Editing a nanobody against an archaeal winged helix-turn-helix protein

The target is an ArnR1-like winged helix-turn-helix domain-containing protein from Candidatus Bathyarchaeota archaeon.

Target sequence: MGDAIGAILRLLEDGEWHDINEILAVTRLSREGLLKVLKFLESFGFIVISSENGCVMLREEVRELLLRIQRRAGCSTGC

Starting nanobody, numbered sequentially along the chain: QVQLQESGGGLVQAGGSLRLSCVASGRTSGLYLMVWFRQAPGKERKFVAAIEGERTSYAESVKGRFTISRDNAKNTVHLQMNSLKPEDTAVYYCHSQDDDTDEHYWGKGTQVTVSS

Here is the predicted structure of the unmutated complex.
Amino acid sequence: MGDAIGAILRLLEDGEWHDINEILAVTRLSREGLLKVLKFLESFGFIVISSENGCVMLREEVRELLLRIQRRAGCSTGC
Amino acid sequence: QVQLQESGGGLVQAGGSLRLSCVASGRTSGLYLMVWFRQAPGKERKFVAAIEGERTSYAESVKGRFTISRDNAKNTVHLQMNSLKPEDTAVYYCHSQDDDTDEHYWGKGTQVTVSS
Repeated sequence: MGDAIGAILRLLEDGEWHDINEILAVTRLSREGLLKVLKFLESFGFIVISSENGCVMLREEVRELLLRIQRRAGCSTGC
Repeated sequence: QVQLQESGGGLVQAGGSLRLSCVASGRTSGLYLMVWFRQAPGKERKFVAAIEGERTSYAESVKGRFTISRDNAKNTVHLQMNSLKPEDTAVYYCHSQDDDTDEHYWGKGTQVTVSS
């Protein structure tokens, strides 16, 4: 579960929409397993699910936080 | 078992069009979910478009240029590629996952080359 979550978040780091079936192919999860993980991530505010388009994306505020953490590891002055 | 076979690739000049086909044999349910991926030399495989039932989705880089569609009578999914660019050059793969068994199926790929 935790390894799958990390893999999904890394895939979504580009800030783009990703089709659920892309994620299935990359993670090699069962469909049921992936849907369970995605609902978990959605319920905690990590991702947006577009059921109409069958796609998911990292929420922008979460992505911005991760980018700020990465910048703090360096000089911390990119702001 | 499901076998997927792509066809329709080739060499085309920039601005041109190609129509790819993916035919499923074996179980007919394999066409409910169909995904096109592409892989350029030295790069990772990338999502292009998907069709699941009536629903379609596209990578941002191909929206407005590519159209995915299904012909249920022939167990075939098509990818119409218009306004082709050199960066569309890749091997195109179709992929499906069986809802009942969770098995993943990949075609062998078809080469698309777009010359400038």

All structures and outcomes here are computed by a structural model, so they are plausible predictions that no measurement has confirmed.

1. Ala50Pro in the binder's CDR2, together with Asp102Glu in CDR3, gives a poorer predicted binder than the starting design. Neither sequence settles into a reliable position on the target, so there are no contacts to explain the drop. Proline restricts the backbone and glutamate lengthens an acidic side chain, but their effects can't be separated.

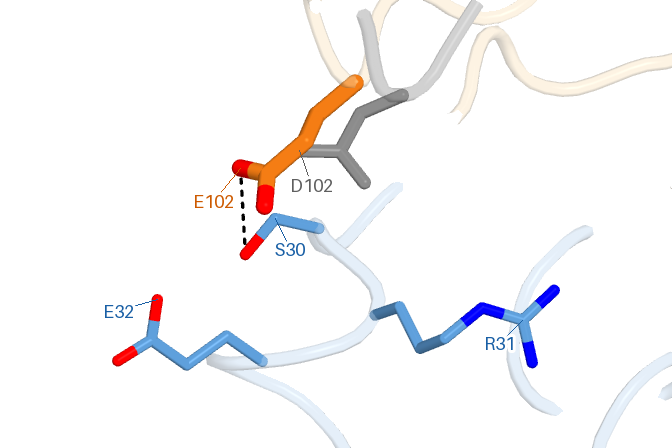
Asp102Glu near target Ser30, Arg31 and Glu32, with the old side chain in gray, the new one in orange and target residues in blue. Dashes in these pictures mark polar contacts in a single prediction; a bond that most other predictions lack is treated as absent in the text.

2. With Ser57Trp in CDR2 and Asp102Trp in CDR3, predicted affinity falls. Both edits swap a small polar side chain for a large aromatic one. The placement on the target remains uncertain, and the loss can't be assigned to either tryptophan.

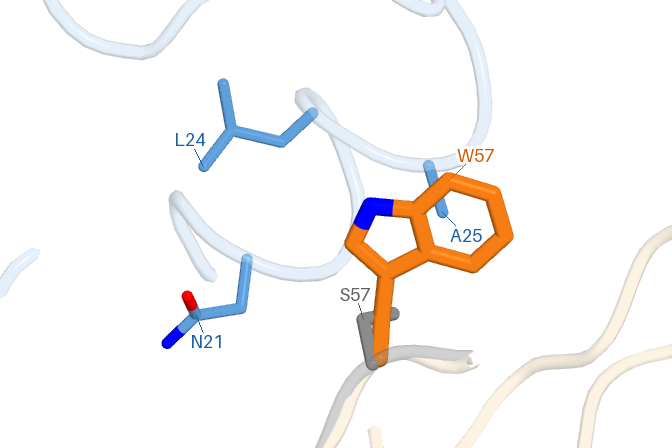
Ser57Trp with target Asn21, Leu24 and Ala25, the old binder laid onto the new pose.

3. The Arg55Ser variant, edited in CDR2, is predicted to bind more weakly. It gives up a long, positively charged side chain, but without a dependable complex on either side of the edit, the reason is unclear. The starting design remains the running best.

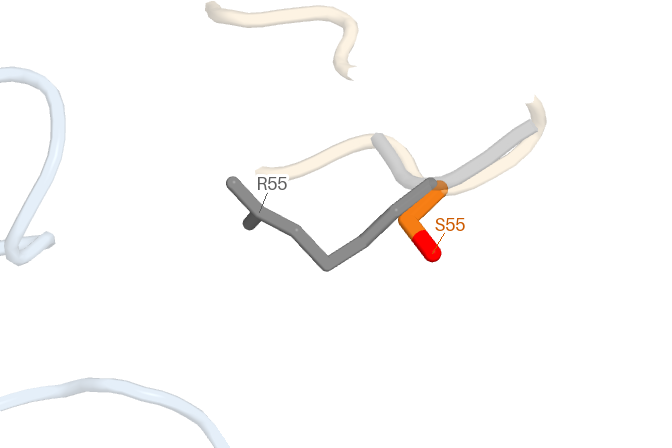
Arg55Ser, the old binder laid onto the new pose, with no target residue close enough to draw.

4. Ser57Asn in CDR2 makes a better predicted binder and becomes the running best. The nanobody now has a well-defined position, in which Asn57 rests against target Asp19 and hydrogen bonds to it and to the backbone of target Asn53. An amide reaches farther than serine's hydroxyl and can both donate and accept hydrogen bonds, which probably helps it link these separate target loops.

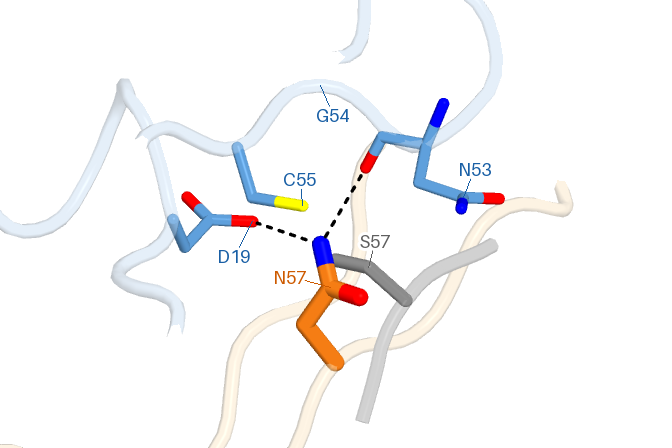
Ser57Asn beside target Asp19, Asn53, Gly54 and Cys55.

5. Glu52His, also in CDR2, is predicted to be very harmful. In the running best, the binder's Glu52 hydrogen bonds to target Asn21 and forms a salt bridge with target Arg31, both on helices. With histidine there, the model can no longer place the nanobody with any certainty. A likely cause is the loss of negative charge facing Arg31.

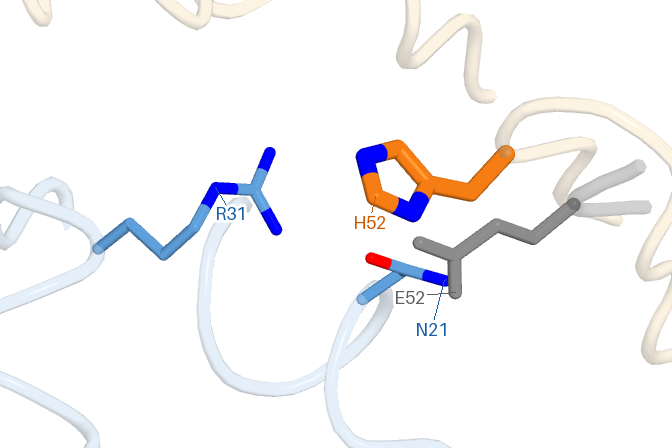
Glu52His with target Asn21 and Arg31.

6. When Leu33Asp in CDR1 is combined with Glu52His, predicted affinity rises sharply. Asp33 keeps the contact that leucine had with target Asn21 and adds a salt bridge to target Arg31, while His52 lies against Asn21 and hydrogen bonds to it. This differs from variant 5 only at position 33, so aspartate is what rescues the histidine, apparently by taking over the pairing with Arg31. Leu33Asp is not tested alone, so how much His52 adds is unknown. Both edits join Asn57 in the running best.

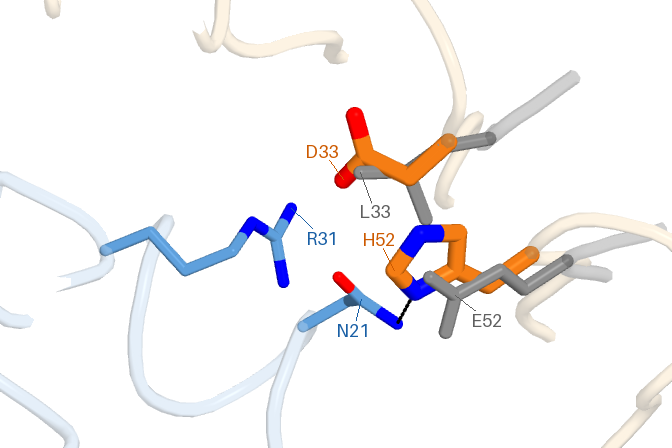
Glu52His and Leu33Asp facing target Asn21 and Arg31.

7. His52Thr plus Asn57Tyr, both in CDR2, gives a much poorer predicted binder. The pair removes the side chains that hydrogen bond to target Asn21, Asp19 and the Asn53 backbone, and the binding position becomes uncertain. Threonine may be too short and tyrosine too bulky to replace them, though either edit could account for the result.

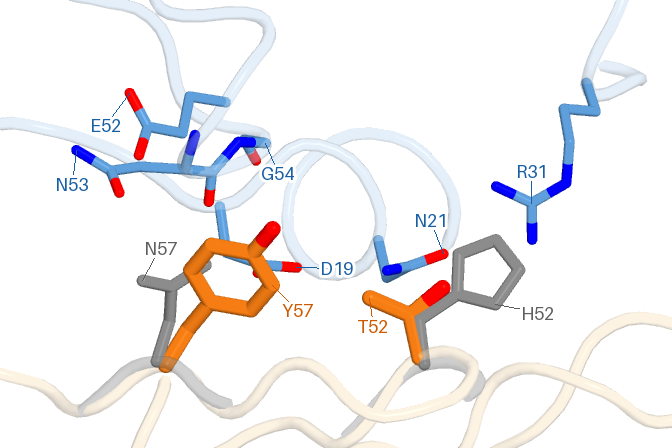
Asn57Tyr and His52Thr near target Asp19, Asn21, Arg31 and Asn53, the variant laid onto the earlier design's pose.

8. Asp33Glu in CDR1 leaves predicted affinity about the same, and the running best keeps Asp33. Glutamate still touches target Asn21, but the salt bridge to target Arg31 is gone. That exact pairing therefore seems dispensable, perhaps because a negative charge remains nearby and the binder's Asp99 offers Arg31 another partner.

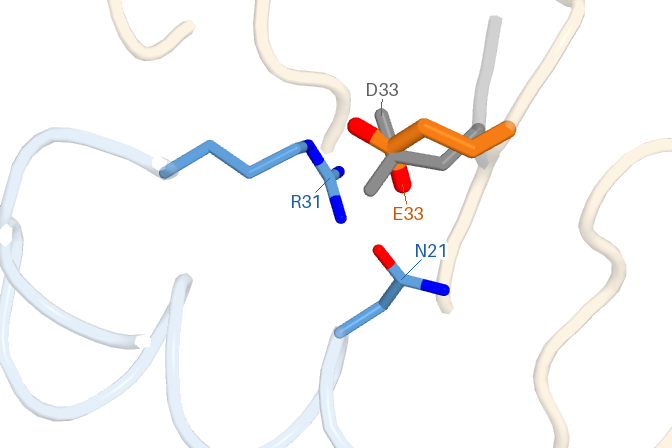
Asp33Glu next to target Asn21 and Arg31.

9. Asp99Phe in CDR3 is predicted to be harmless, though no improvement, and is not carried forward. The salt bridge to target Arg31 gives way to a ring lying against the arginine. Elsewhere, binder Arg55 gains a salt bridge to target Asp19, and binder Gln97 trades its contact with target Leu24 for hydrogen bonds to target Leu29 and Arg31. Binder His104 loses its hydrogen bond to the target's Arg28 backbone. These changes may roughly cancel, and Asp33 still supplies negative charge in the area.

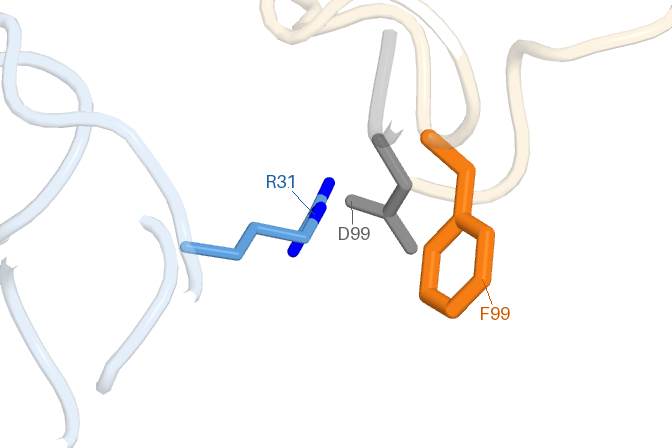
Asp99Phe beside target Arg31.

10. Predicted affinity falls with His104Gln in CDR3. Histidine sits against target Leu24 and Arg28 and hydrogen bonds to the backbone of Arg28 and Leu29, in the loop following the Leu24 helix. Glutamine still touches Arg28 but bonds to the Leu24 backbone instead. Binder Asp102 gains a hydrogen bond to the target's Arg31 backbone, while binder Phe37 loses target Val26 and binder His52 loses its bond to target Asn21. The flexible amide seems an imperfect substitute for the compact polar ring.

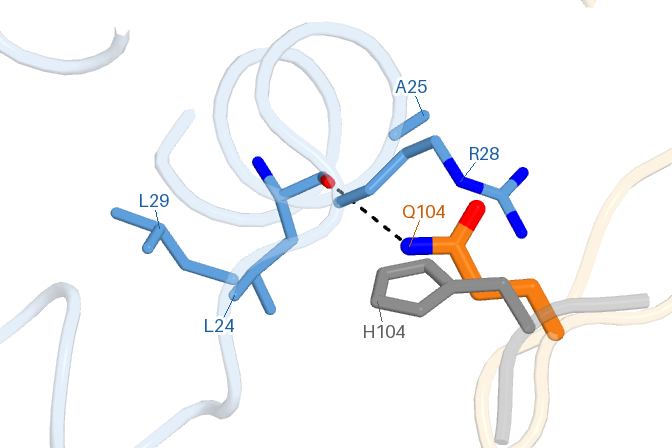
His104Gln among target Leu24, Ala25, Arg28 and Leu29.

11. The His104Tyr variant is predicted to bind far more weakly. Of histidine's contacts, tyrosine retains only the hydrogen bond to the target's Leu29 backbone. Binder Asp33 gains a hydrogen bond to target Asn21 as His52 loses its own, and the binder's Phe37 and Ala50 come away from target Val26 and Asp19, respectively. Losses this widespread suggest that the larger ring shifts how the whole nanobody sits.

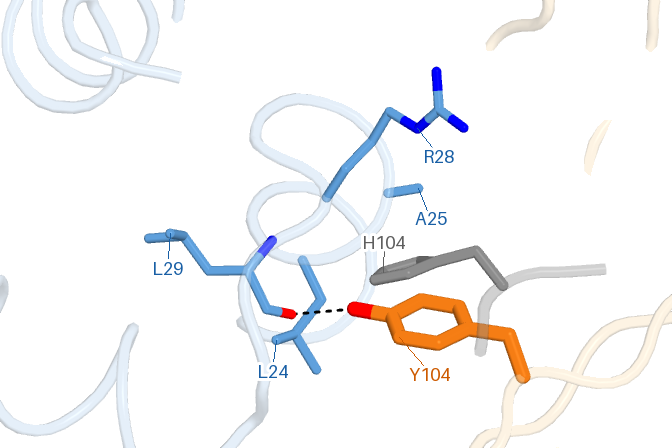
His104Tyr with target Leu24, Ala25, Arg28 and Leu29.

12. Asn57Gly in CDR2 makes a far poorer predicted binder. Glycine has no side chain to reach target Asp19 or the Asn53 backbone, and the complex is no longer well defined. Extra backbone flexibility may contribute, but the result agrees with variant 4 in pointing to the asparagine as an anchor.

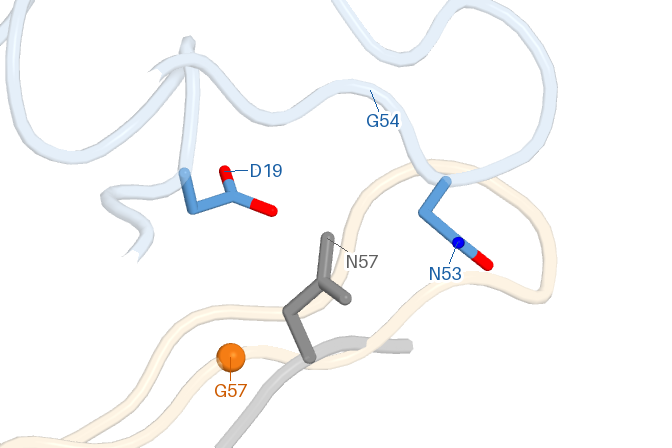
Asn57Gly near target Asp19, Asn53 and Gly54.

13. With Asp33Trp in CDR1, predicted affinity drops steeply. Tryptophan touches target Asn21 but cannot form the salt bridge with target Arg31. Binder Arg55 and Gln97 pick up hydrogen bonds to the backbone of target Glu52 and Leu29, respectively. Meanwhile, the binder's Phe37, Ala50 and His52 lose the same interactions as in variant 11. Since glutamate is tolerated here without the bridge, the likelier problems are bulk and the missing negative charge.

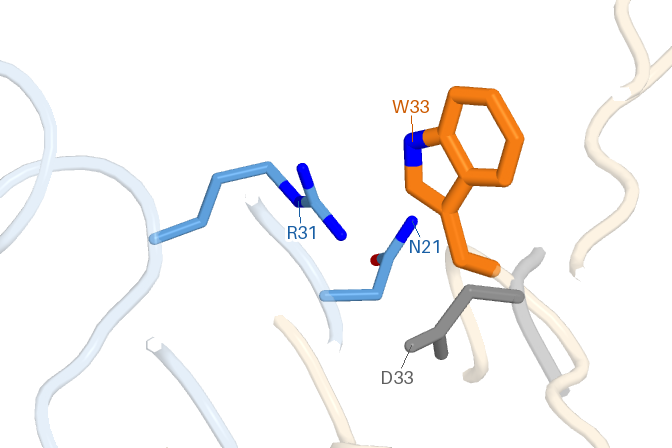
Asp33Trp beside target Asn21 and Arg31.

14. His104Phe in CDR3 is predicted to be strongly harmful. Phenylalanine has no ring nitrogens to hydrogen bond with the backbone of target Arg28 and Leu29, and the nanobody loses its clear placement. Taken with glutamine and tyrosine, this suggests that the site needs histidine's combination of size, shape and polarity.

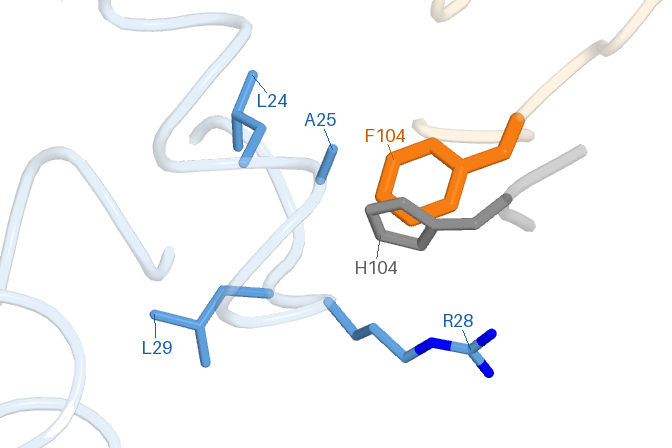
His104Phe near target Leu24, Ala25, Arg28 and Leu29.

15. A variant carrying His52Phe and Arg55Tyr in CDR2 is predicted to bind much more weakly. In the running best, His52 hydrogen bonds to target Asn21 and Arg55 lies along target Asn53 and Gly54. With both replaced, no trustworthy complex emerges. Phenylalanine cannot make that hydrogen bond and tyrosine lacks arginine's charge and flexibility, but neither edit is isolated here.

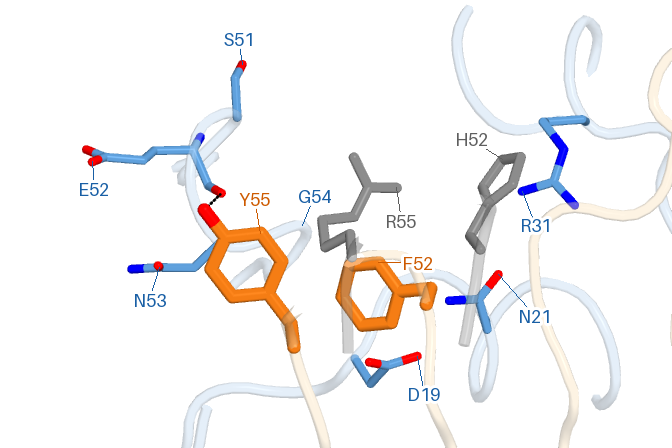
His52Phe and Arg55Tyr with target Asp19, Asn21, Arg31, Asn53 and Gly54.

16. Gln97Asn in CDR3 is predicted to be helpful and enters the running best. Both residues rest against target Leu24, so the contacts don't explain the gain. One possibility is that a side chain shorter by one carbon fits more comfortably against this helix.

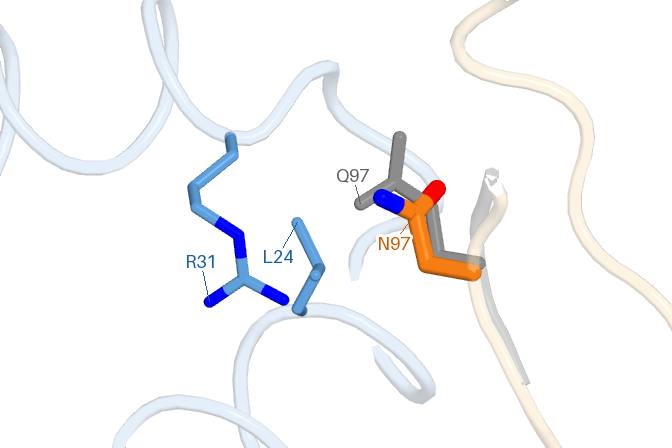
Gln97Asn near target Leu24 and Arg31.

17. Asp33Arg in CDR1 with Asp102Thr in CDR3 sends predicted affinity far down. Arg33 touches and hydrogen bonds to target Asn21, but puts a positive charge close to target Arg31, where aspartate made a salt bridge. Thr102 keeps the contact that aspartate had with target Ser30. The binder's His52, Asn97 and Asp99 also lose their packing against target Asn21, Leu24 and Arg31, respectively. Charge repulsion is the natural suspect, although a contribution from Asp102Thr can't be excluded.

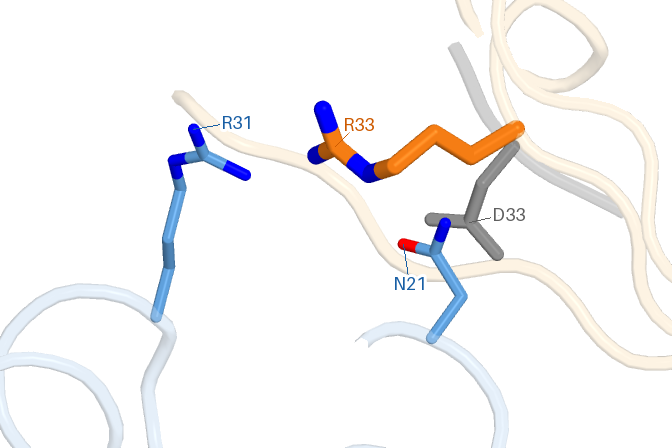
Asp33Arg facing target Asn21 and Arg31.

18. Asn97Leu in CDR3 makes no real difference to predicted binding, so Asn97 stays. Leucine keeps the contact with target Leu24 and also reaches target Arg31. Leucine and asparagine have similar length and branching but very different polarity, which suggests that fit matters more than hydrogen bonding at this position.

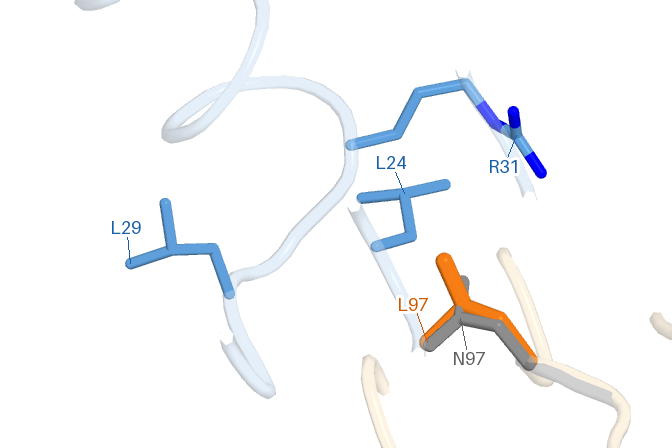
Asn97Leu with target Leu24, Leu29 and Arg31.

19. Arg55Lys and Asn57Ser together in CDR2 give a poorer predicted binder. Arg55 lies against target Asn53 and Gly54 and, in the running best, hydrogen bonds to the Asn53 backbone, whereas lysine only grazes that region. Ser57 still touches and hydrogen bonds to target Asp19 but drops the bond to the Asn53 backbone. Binder Ala50 also loses contact with Asp19, and binder His52 its hydrogen bond to target Asn21. A looser hold on the Asn53 loop is a reasonable explanation, and both edits may share in it.

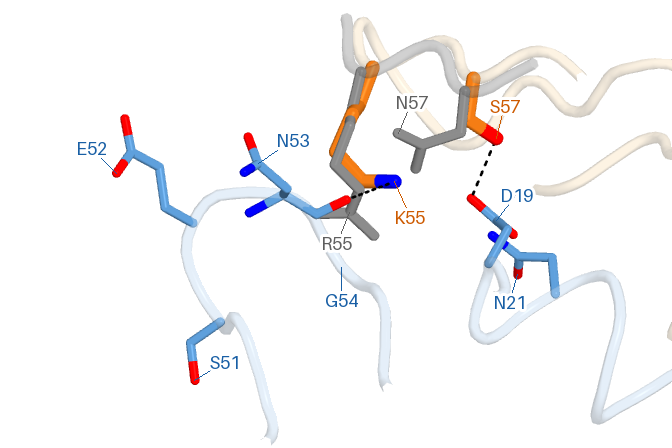
Arg55Lys and Asn57Ser near target Asp19, Asn21, Glu52, Asn53 and Gly54.

The best design overall is variant 16, which carries Leu33Asp, Glu52His, Ser57Asn and Gln97Asn. It is predicted to bind far more tightly than the starting nanobody, and its modelled interface is well defined.

Final sequence: QVQLQESGGGLVQAGGSLRLSCVASGRTSGLYDMVWFRQAPGKERKFVAAIHGERTNYAESVKGRFTISRDNAKNTVHLQMNSLKPEDTAVYYCHSNDDDTDEHYWGKGTQVTVSS

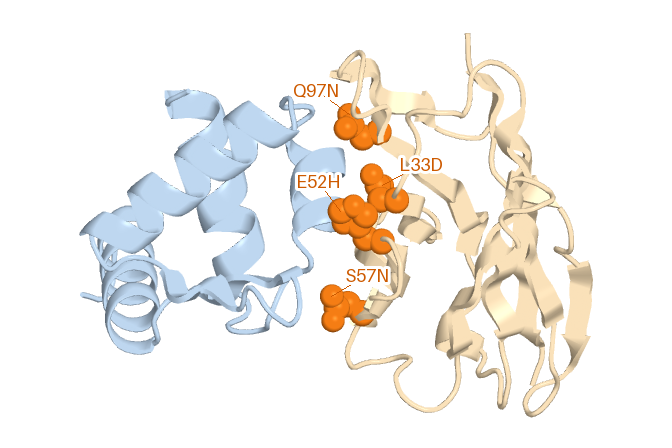
The whole final complex, with the target in pale blue, the binder in pale orange and the side chains that differ from the start as orange spheres.

Against this target, the predictions favor a binder that places negative charge near target Arg31 and compact polar side chains at the hydrogen-bonding sites. At binder position 33, aspartate or glutamate suits Arg31, especially once position 52 is the histidine that bonds to target Asn21. Asn57 is favored for linking target Asp19 to the Asn53 backbone, with Arg55 lying along the same Asn53 loop. His104, which bonds to the backbone of target Arg28 and Leu29, does better than every replacement tried. Position 97 prefers asparagine or leucine to glutamine against target Leu24, and position 99 accepts either aspartate or phenylalanine against Arg31.

The modelled interface also relies on packing around the target helix that runs from Asn21 to Val26. Binder Val35 meets Asn21, framework Phe37 covers Glu22, Ala25 and Val26, and framework Phe47 lies against Asp19 and Glu22. Binder Ala50 touches Asp19, while His95 and Trp106 meet Ala25. None of these positions is edited alone, so their preferences remain open, as does the effect of binder Glu60 sitting near the like-charged target Glu16.

The predictions argue against tryptophan at position 33, tyrosine or phenylalanine at 104, glycine at 57, and removing the acid at 52 without supplying one at 33. On the less direct evidence of paired edits, they also discourage positive charge beside target Arg31 and large aromatic side chains at binder positions 52, 55 and 57.